Redesigning a minibinder against an endodeoxyribonuclease resolvase

The target was an endodeoxyribonuclease resolvase, a type of enzyme that cuts branched DNA, and the sequence used may represent one domain of it. The binder was a minibinder of 71 residues.

Target sequence: MNRLVIAGTIPSVNHMYRNVYVKGRAIKVYSAKARKWFDEAVIQATEWRLQNKWQTSKDKVIVKIWFYYPNAIKRDTHNGLKILLDALEDARIYENDKTALPHVMDYVIDRRRPRVEIELERYE

Starting design: DYNGARVRIYVDKRNPNNLLFIVKNLKTGKTVKARKRGLRKTVLYYDPEKKKWVRMSIAEALEKMYEYVLQ

This is the structural model for those sequences.
């Protein structure tokens, strides 16, 4: 089973959310940059699921993650985990991200191809 | 590629909440598309049998699009 590759870089926490006012209430939604990344991630993860005939898991899944950043600017890898795990849920890798067990394996600078690479393992 | 079909993603750089994705059968040239506009989590898929735009998740749309072009 090959790695799931999601192109691009998860936005920083400062660029992740924006406020939208609904009936006078402020509700946080993904920023334009975060939404773009999320939608493309769901498409790429769904295509990967179909290519690899991955059955949607109801059980624990180990999610091994490698970040490939476009530059050496300081980043907190844990701040991007929620949006990534949410995208995998929407792509039907698993039914609910509460059973996703993320493991950040490494980060690397790769200026030519910023991306996230993922290996999925069933927890059995 | 999936079974000789491919998805391409088109994002409007000035309106990155607007998304077009197109699935193409590389052997026959058959294509189908779905659109996302704004902040919605769902997309509009043009169902060729119903001849109507049907709202569904991105994952559901991509599955139907592959099914259609690979018939």

The site lay mainly along a target helix running from about Ala32 to Gln51. It offered the nonpolar side chains of Val42, Ile43 and Leu50 among charged ones such as Arg35, Asp39, Glu47 and Arg49, with Asp90 nearby. The binder met this surface with three strands, a helix and several loops.

All structures and changes in binding described here were computed, and none was measured. Each trial was made on, and compared with, the best design so far, called the baseline.

Trial 1. The edit Leu62 to Ala, in the binder's helix, gave worse predicted binding than the baseline. Leucine had packed against the target's Ile43, Thr46 and Glu47. Alanine still touched Ile43 and Thr46 but fell short of Glu47, and the binder's Ile9 also lost contact with Ile43. A lone methyl group probably left this part of the interface underfilled.

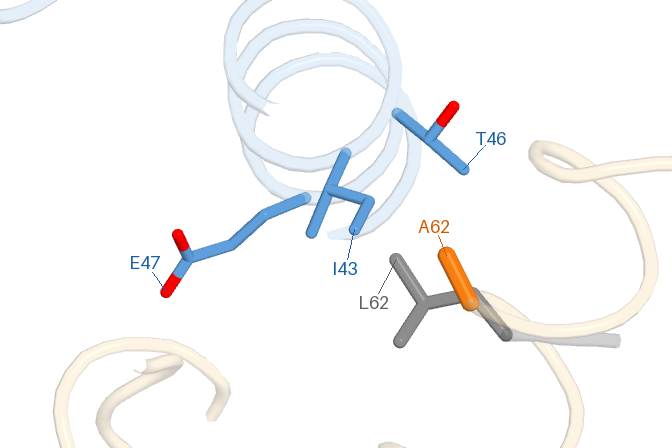
Binder Leu62 to Ala beside target Ile43, Thr46 and Glu47, with the old side chain in gray, the new one in orange and target residues in blue. The close-ups each come from a single predicted structure, whose polar contacts are dashed; the text goes by what most predictions agree on, which may be fewer bonds.

Trial 2. Following the edits Ile58 to Leu and Leu62 to Phe, both in the binder's helix, the target was predicted to be bound far more weakly. Ile58 had rested on the target's Asp39, Val42 and Ile43, and leucine no longer reached Ile43. Phe62 kept Ile43 but gave up Thr46 and Glu47. New hydrogen bonds from the binder's Pro16 backbone and Asn17 to the target's Arg35 and Arg18, respectively, did not compensate. Both replacements were nonpolar, which suggested a problem of shape, though their effects could not be separated here.

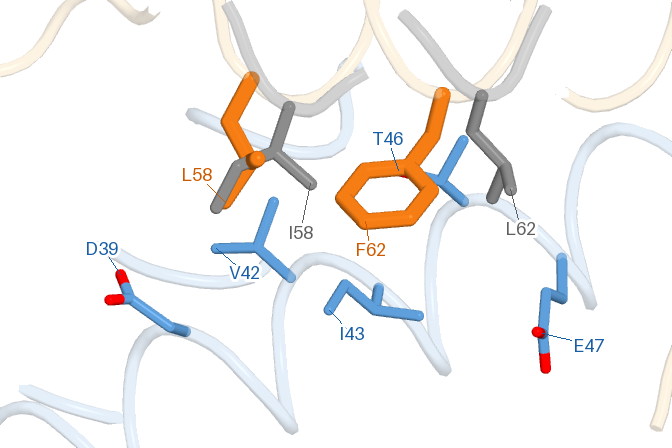
Binder Ile58 to Leu and Leu62 to Phe, with target Asp39, Val42, Ile43, Thr46 and Glu47.

Trial 3. Within the binder, changing Asn3 to Arg left the predicted affinity about the same. Neither side chain at this loop position made steady contact with the target, so the added charge had no evident partner. The binder's Leu62 lost its contact with target Glu47, apparently at little cost. The baseline was retained.

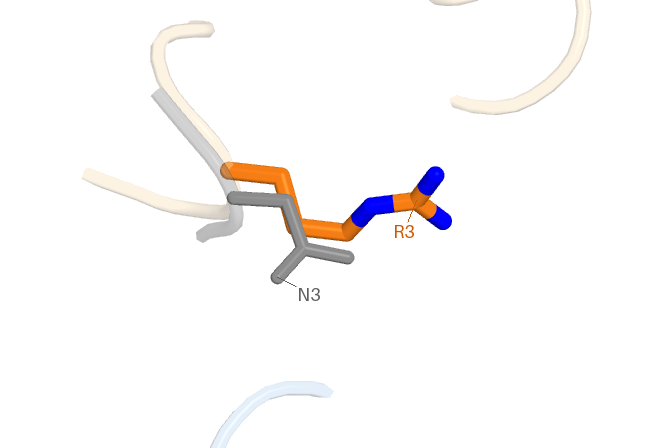
Binder Asn3 to Arg, with no target residue near enough to be drawn.

Trial 4. Against the baseline, Val7 to Tyr in the binder's first strand was predicted to bind worse. Valine had packed on target Ile43, whereas tyrosine found no steady contact. The neighboring Ile9 shifted from the target's Glu40 and Ile43 to Glu47. Although the binder's Lys13 gained a salt bridge to target Glu40, the large ring seemed to have disturbed the strand's fit around Ile43.

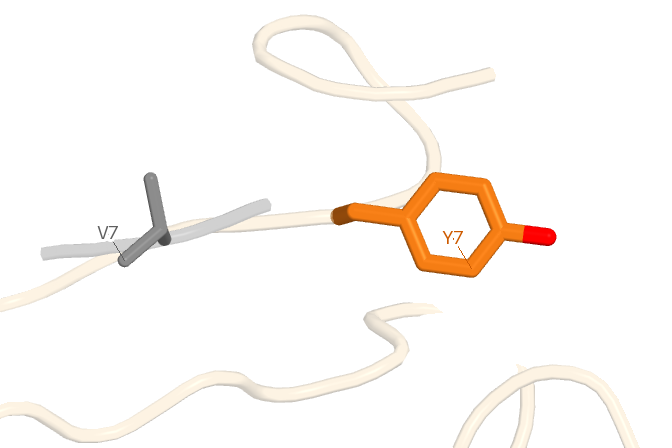
Binder Val7 to Tyr, with the old binder laid onto the new pose and no target residue near enough to be drawn.

Trial 5. After the binder's Ile58 was changed to Tyr, the target was expected to be bound far less well. Tyrosine preserved the packing on target Asp39, Val42 and Ile43 and added a hydrogen bond to the backbone of Asp39, so the contacts did not explain the large loss. One possibility was that a bulky ring with a polar tip fitted poorly in space suited to isoleucine.

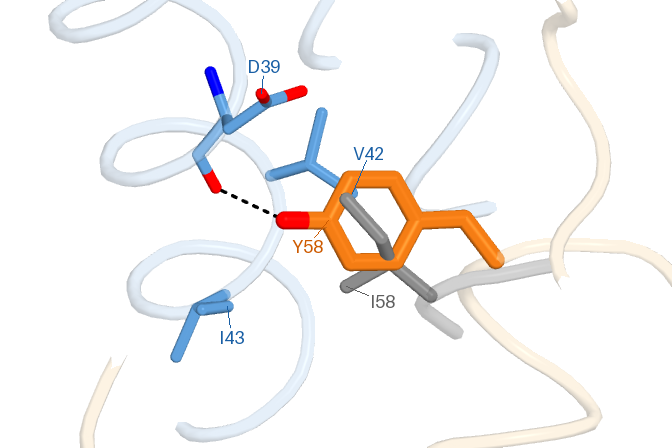
Binder Ile58 to Tyr, with target Asp39, Val42 and Ile43.

Trial 6. The binder edit Leu62 to Phe, made alone, decreased the predicted affinity. Phenylalanine again touched only target Ile43, losing Thr46 and Glu47. The binder shifted on the target, with its Tyr2 leaving Leu50 and its Ile9 leaving Ile43. Since alanine had also fared worse, position 62 appeared to need an intermediate size. The decline was smaller than in trial 2, suggesting that Leu58 had added to the penalty there.

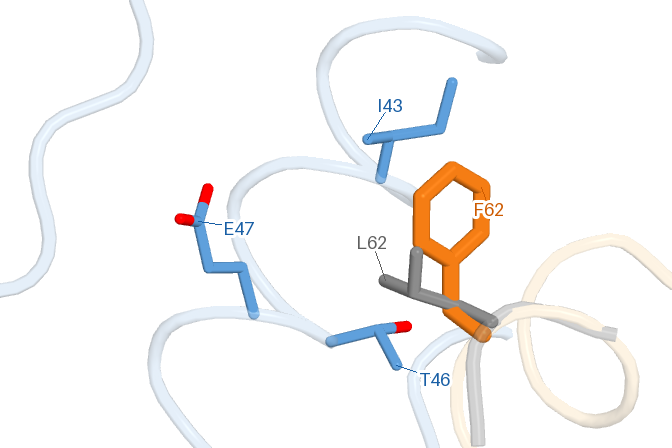
Binder Leu62 to Phe, with target Ile43, Thr46 and Glu47.

Trial 7. Phe21 to Gln in the binder's second strand, with Ala59 to Leu in its helix, was predicted to be far worse than the baseline. Phe21 had packed on target Ile43, while Ala59 had only grazed Thr46, Arg49, Asp90, Ala91 and Arg92. The variant could not be placed reliably on the target, so its contacts were unknown. A polar amide beside Ile43, crowding at position 59, or both might have been responsible.

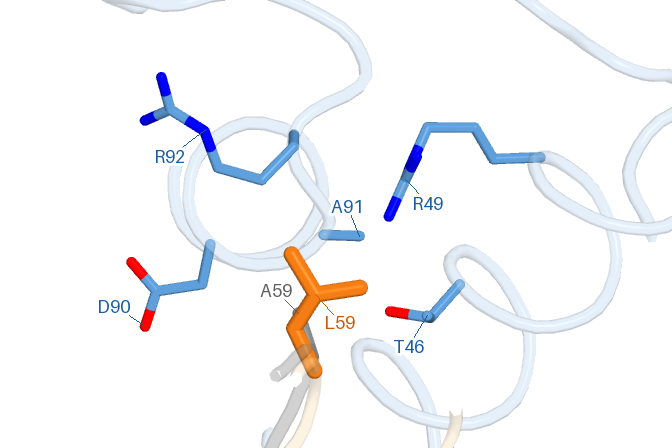
Binder Ala59 to Leu, with target Thr46, Arg49, Asp90, Ala91 and Arg92.

Trial 8. With Ile58 changed to Tyr and Glu63 to Asp in the binder's helix, the target was predicted to be bound far more weakly. No dependable model of the complex emerged. Glu63 had formed a salt bridge with target Arg49 and packed on Leu50, and the shorter aspartate might have struggled to reach them. However, Tyr58 alone had already caused a large decline, so the effect of Asp63 remained unknown.

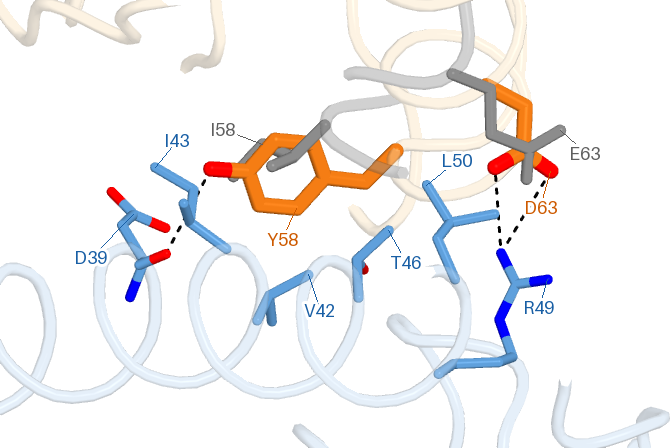
Binder Ile58 to Tyr and Glu63 to Asp, with target Asp39, Val42, Ile43, Thr46, Arg49 and Leu50.

Trial 9. Within the binder, Val11 to Thr in the first strand and Arg40 to Gly in a loop together increased the predicted affinity. Valine had packed on the target's Lys36, while threonine only brushed that residue and the target's Glu40. Binder position 40 made no steady contact before or after. The contacts offered no clear reason for the gain, although a hydroxyl might suit these charged neighbors and glycine might relax the loop. Neither edit could be credited alone, and both entered the new baseline.

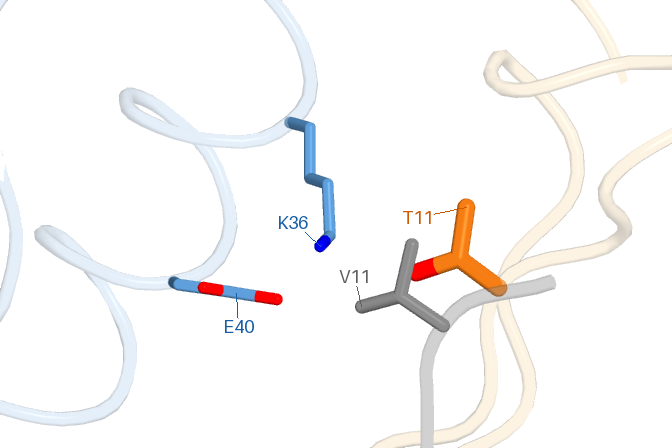
Binder Val11 to Thr, with target Lys36 and Glu40.

Trial 10. Compared with this baseline, changing the binder's own Lys36, in its third strand, to Glu gave worse predicted binding. The lysine had packed on target Asp39 and formed a salt bridge with it, despite lying near the like charge of target Arg35. Glutamate paired with neither, and the binder's Ile58 lost contact with target Ile43. The attraction to Asp39 had probably outweighed any repulsion from Arg35.

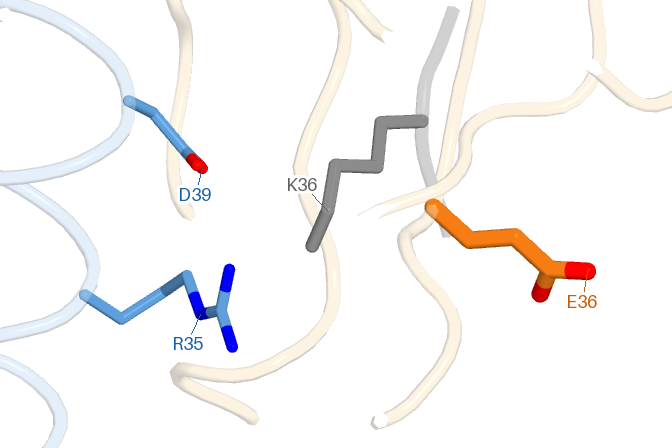
Binder Lys36 to Glu, with target Arg35 and Asp39.

Trial 11. Following Lys41 to Gln in a binder loop and Ile58 to Met in the helix, the target was expected to be bound less well. Lys41 had packed on target Asp90 and formed a salt bridge with it, whereas neutral glutamine made only glancing contact with Asp90 and Phe38. Methionine kept isoleucine's partners, the target's Asp39, Val42 and Ile43. The lost charge pair was a plausible cause, but a poorer fit of Met58 could not be excluded.

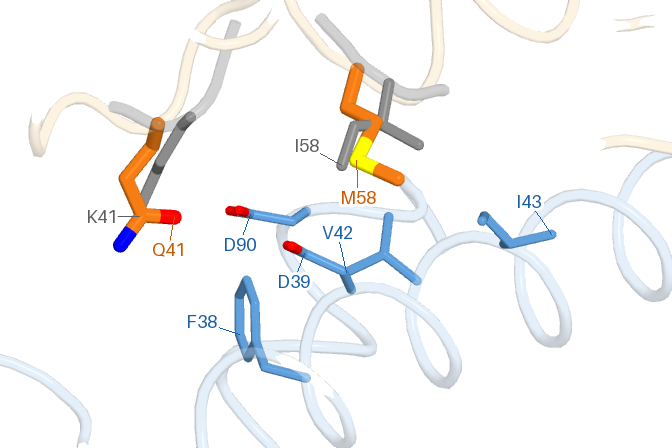
Binder Lys41 to Gln and Ile58 to Met, with target Phe38, Asp39, Val42, Ile43 and Asp90.

Trial 12. Changing the binder's Lys36 to Met lowered its predicted affinity. Methionine, similar in length but uncharged, lost target Asp39 and scarcely touched Arg35. The binder's Ile58 also withdrew from the target's Asp39 and Ile43. Since a neutral and an acidic replacement had both fared worse, loss of the positive charge was the simplest shared explanation.

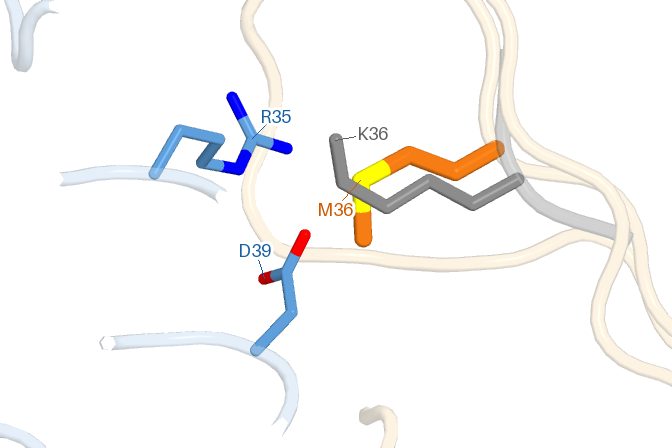
Binder Lys36 to Met, with target Arg35 and Asp39.

Trial 13. Leu19 to Phe with Phe21 to Leu, both in the binder's second strand, was predicted to be roughly equivalent to the baseline. Position 19 still packed on target Asp39 and position 21 on Ile43, though the binder's Ile58 lost its Ile43 contact. This strand seemed to tolerate an exchange of nonpolar side chains, at least as a pair. The edits were not carried forward.

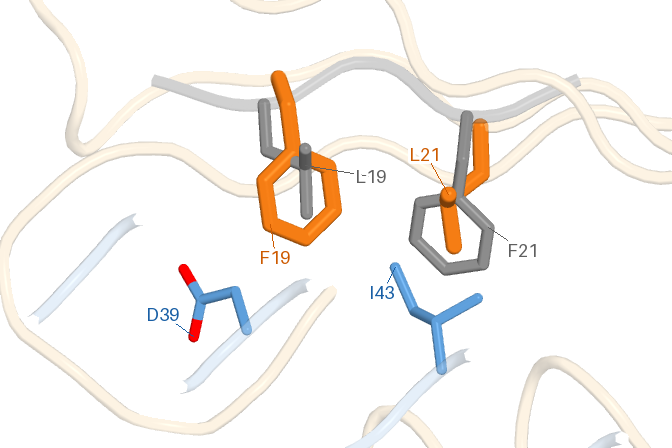
Binder Leu19 to Phe and Phe21 to Leu, with target Asp39 and Ile43.

Trial 14. After the binder's Lys41 was changed to Arg, the target was predicted to be bound about as well as before. Arginine lost lysine's packing on target Asp90 but preserved the salt bridge, suggesting that charge mattered more here than exact shape. The baseline kept lysine.

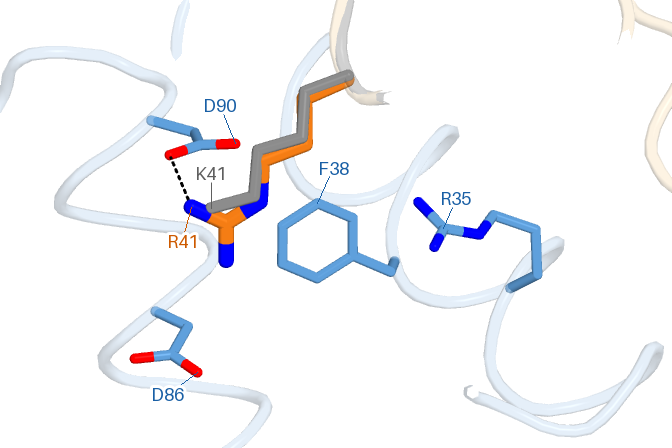
Binder Lys41 to Arg, with target Arg35, Phe38, Asp86 and Asp90.

Trial 15. Within the binder, Val7 to Ala reduced the predicted affinity. Valine had packed on target Ile43, but alanine only skimmed Ile43 and Glu47. Farther away, the binder's Lys36 and Ile58 both lost contact with target Asp39, breaking the salt bridge. Taken with the tyrosine result, this suggested that a compact, branched side chain helped seat the strand.

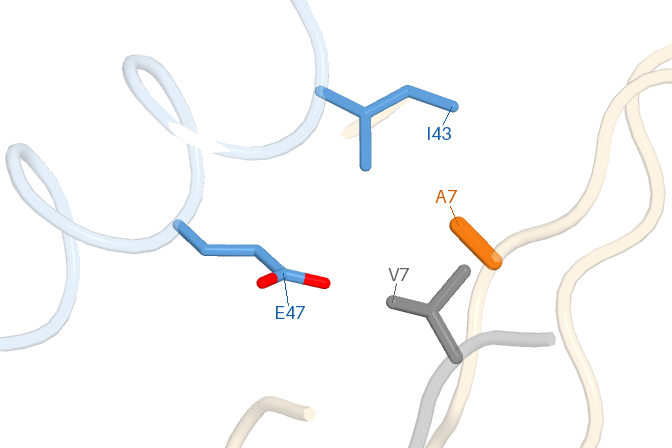
Binder Val7 to Ala, with target Ile43 and Glu47.

Trial 16. Glu60 to Asp, in the binder's helix, gave far better predicted binding than the baseline. Glutamate had made no steady contact, while aspartate formed a salt bridge with target Arg92. The charge was unchanged, so the shorter side chain probably held its carboxylate in a better place. The binder's amino-terminal end also rearranged. Asp1 lost a backbone hydrogen bond to target Gln51, but Asn3 packed on Gln51, and Ala5 and Val7 gained backbone hydrogen bonds to Gln51 and Glu47, respectively. This design became the baseline.

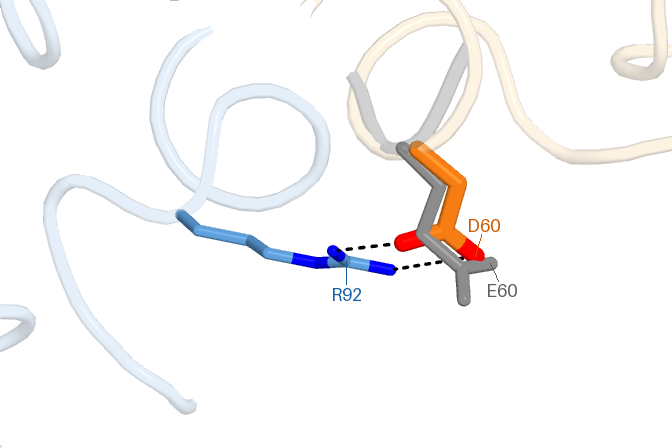
Binder Glu60 to Asp, with target Arg92.

Trial 17. Following the binder edit Lys41 to Phe, the target was predicted to be bound far more weakly. The ring packed on the target's Tyr30, Arg35 and Phe38, but the salt bridge to Asp90 disappeared, as did the recently gained contacts of binder Asn3, Ala5 and Val7. Nonpolar packing seemed a poor substitute for the charge pair, consistent with the tolerance of arginine here.

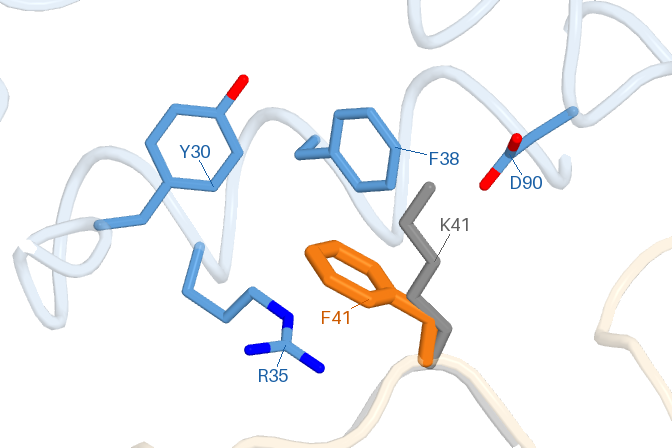
Binder Lys41 to Phe, with target Tyr30, Arg35, Phe38 and Asp90.

The best design overall came from trial 16 and carried Val11 to Thr, Arg40 to Gly and Glu60 to Asp. It was predicted to bind far better than the starting design, with a confidently modelled interface.

Final design: DYNGARVRIYTDKRNPNNLLFIVKNLKTGKTVKARKRGLGKTVLYYDPEKKKWVRMSIADALEKMYEYVLQ

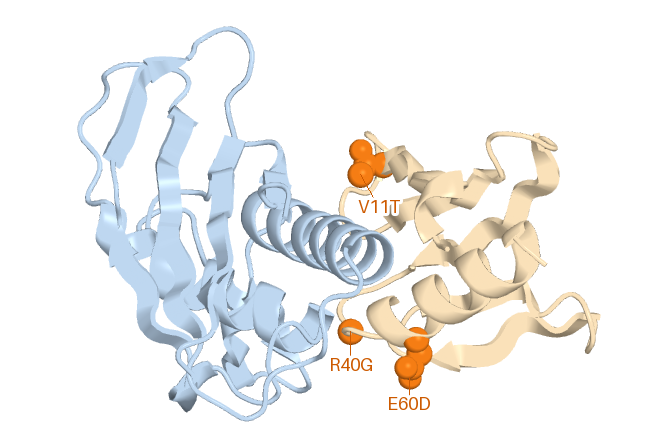
The whole final complex, with the target in pale blue, the binder in pale orange and the side chains that differ from the start as orange spheres.

The predictions favored a closely fitted nonpolar cluster around target Ile43, supplied by the binder's Val7, Ile9, Phe21, Ile58 and Leu62. Medium-sized aliphatic side chains suited positions 7, 58 and 62, while positions 19 and 21 accepted a paired exchange of leucine and phenylalanine. The binder's Tyr2 and Tyr66 covered target Leu50 in the final model, but were never varied.

Around this cluster, the predictions favored complementary charges: lysine at binder position 36 for target Asp39, lysine or arginine at 41 for Asp90, and aspartate at 60 for Arg92. Binder Glu63 paired with the target's Arg49 and Arg92, though it was never tested alone, and Thr11 and Gly40 were supported only as a pair. The changes to avoid, by the same predictions, were aromatic rings at binder positions 7, 58 and 62, alanine at 7 or 62, and loss of the positive charge at 36 or 41.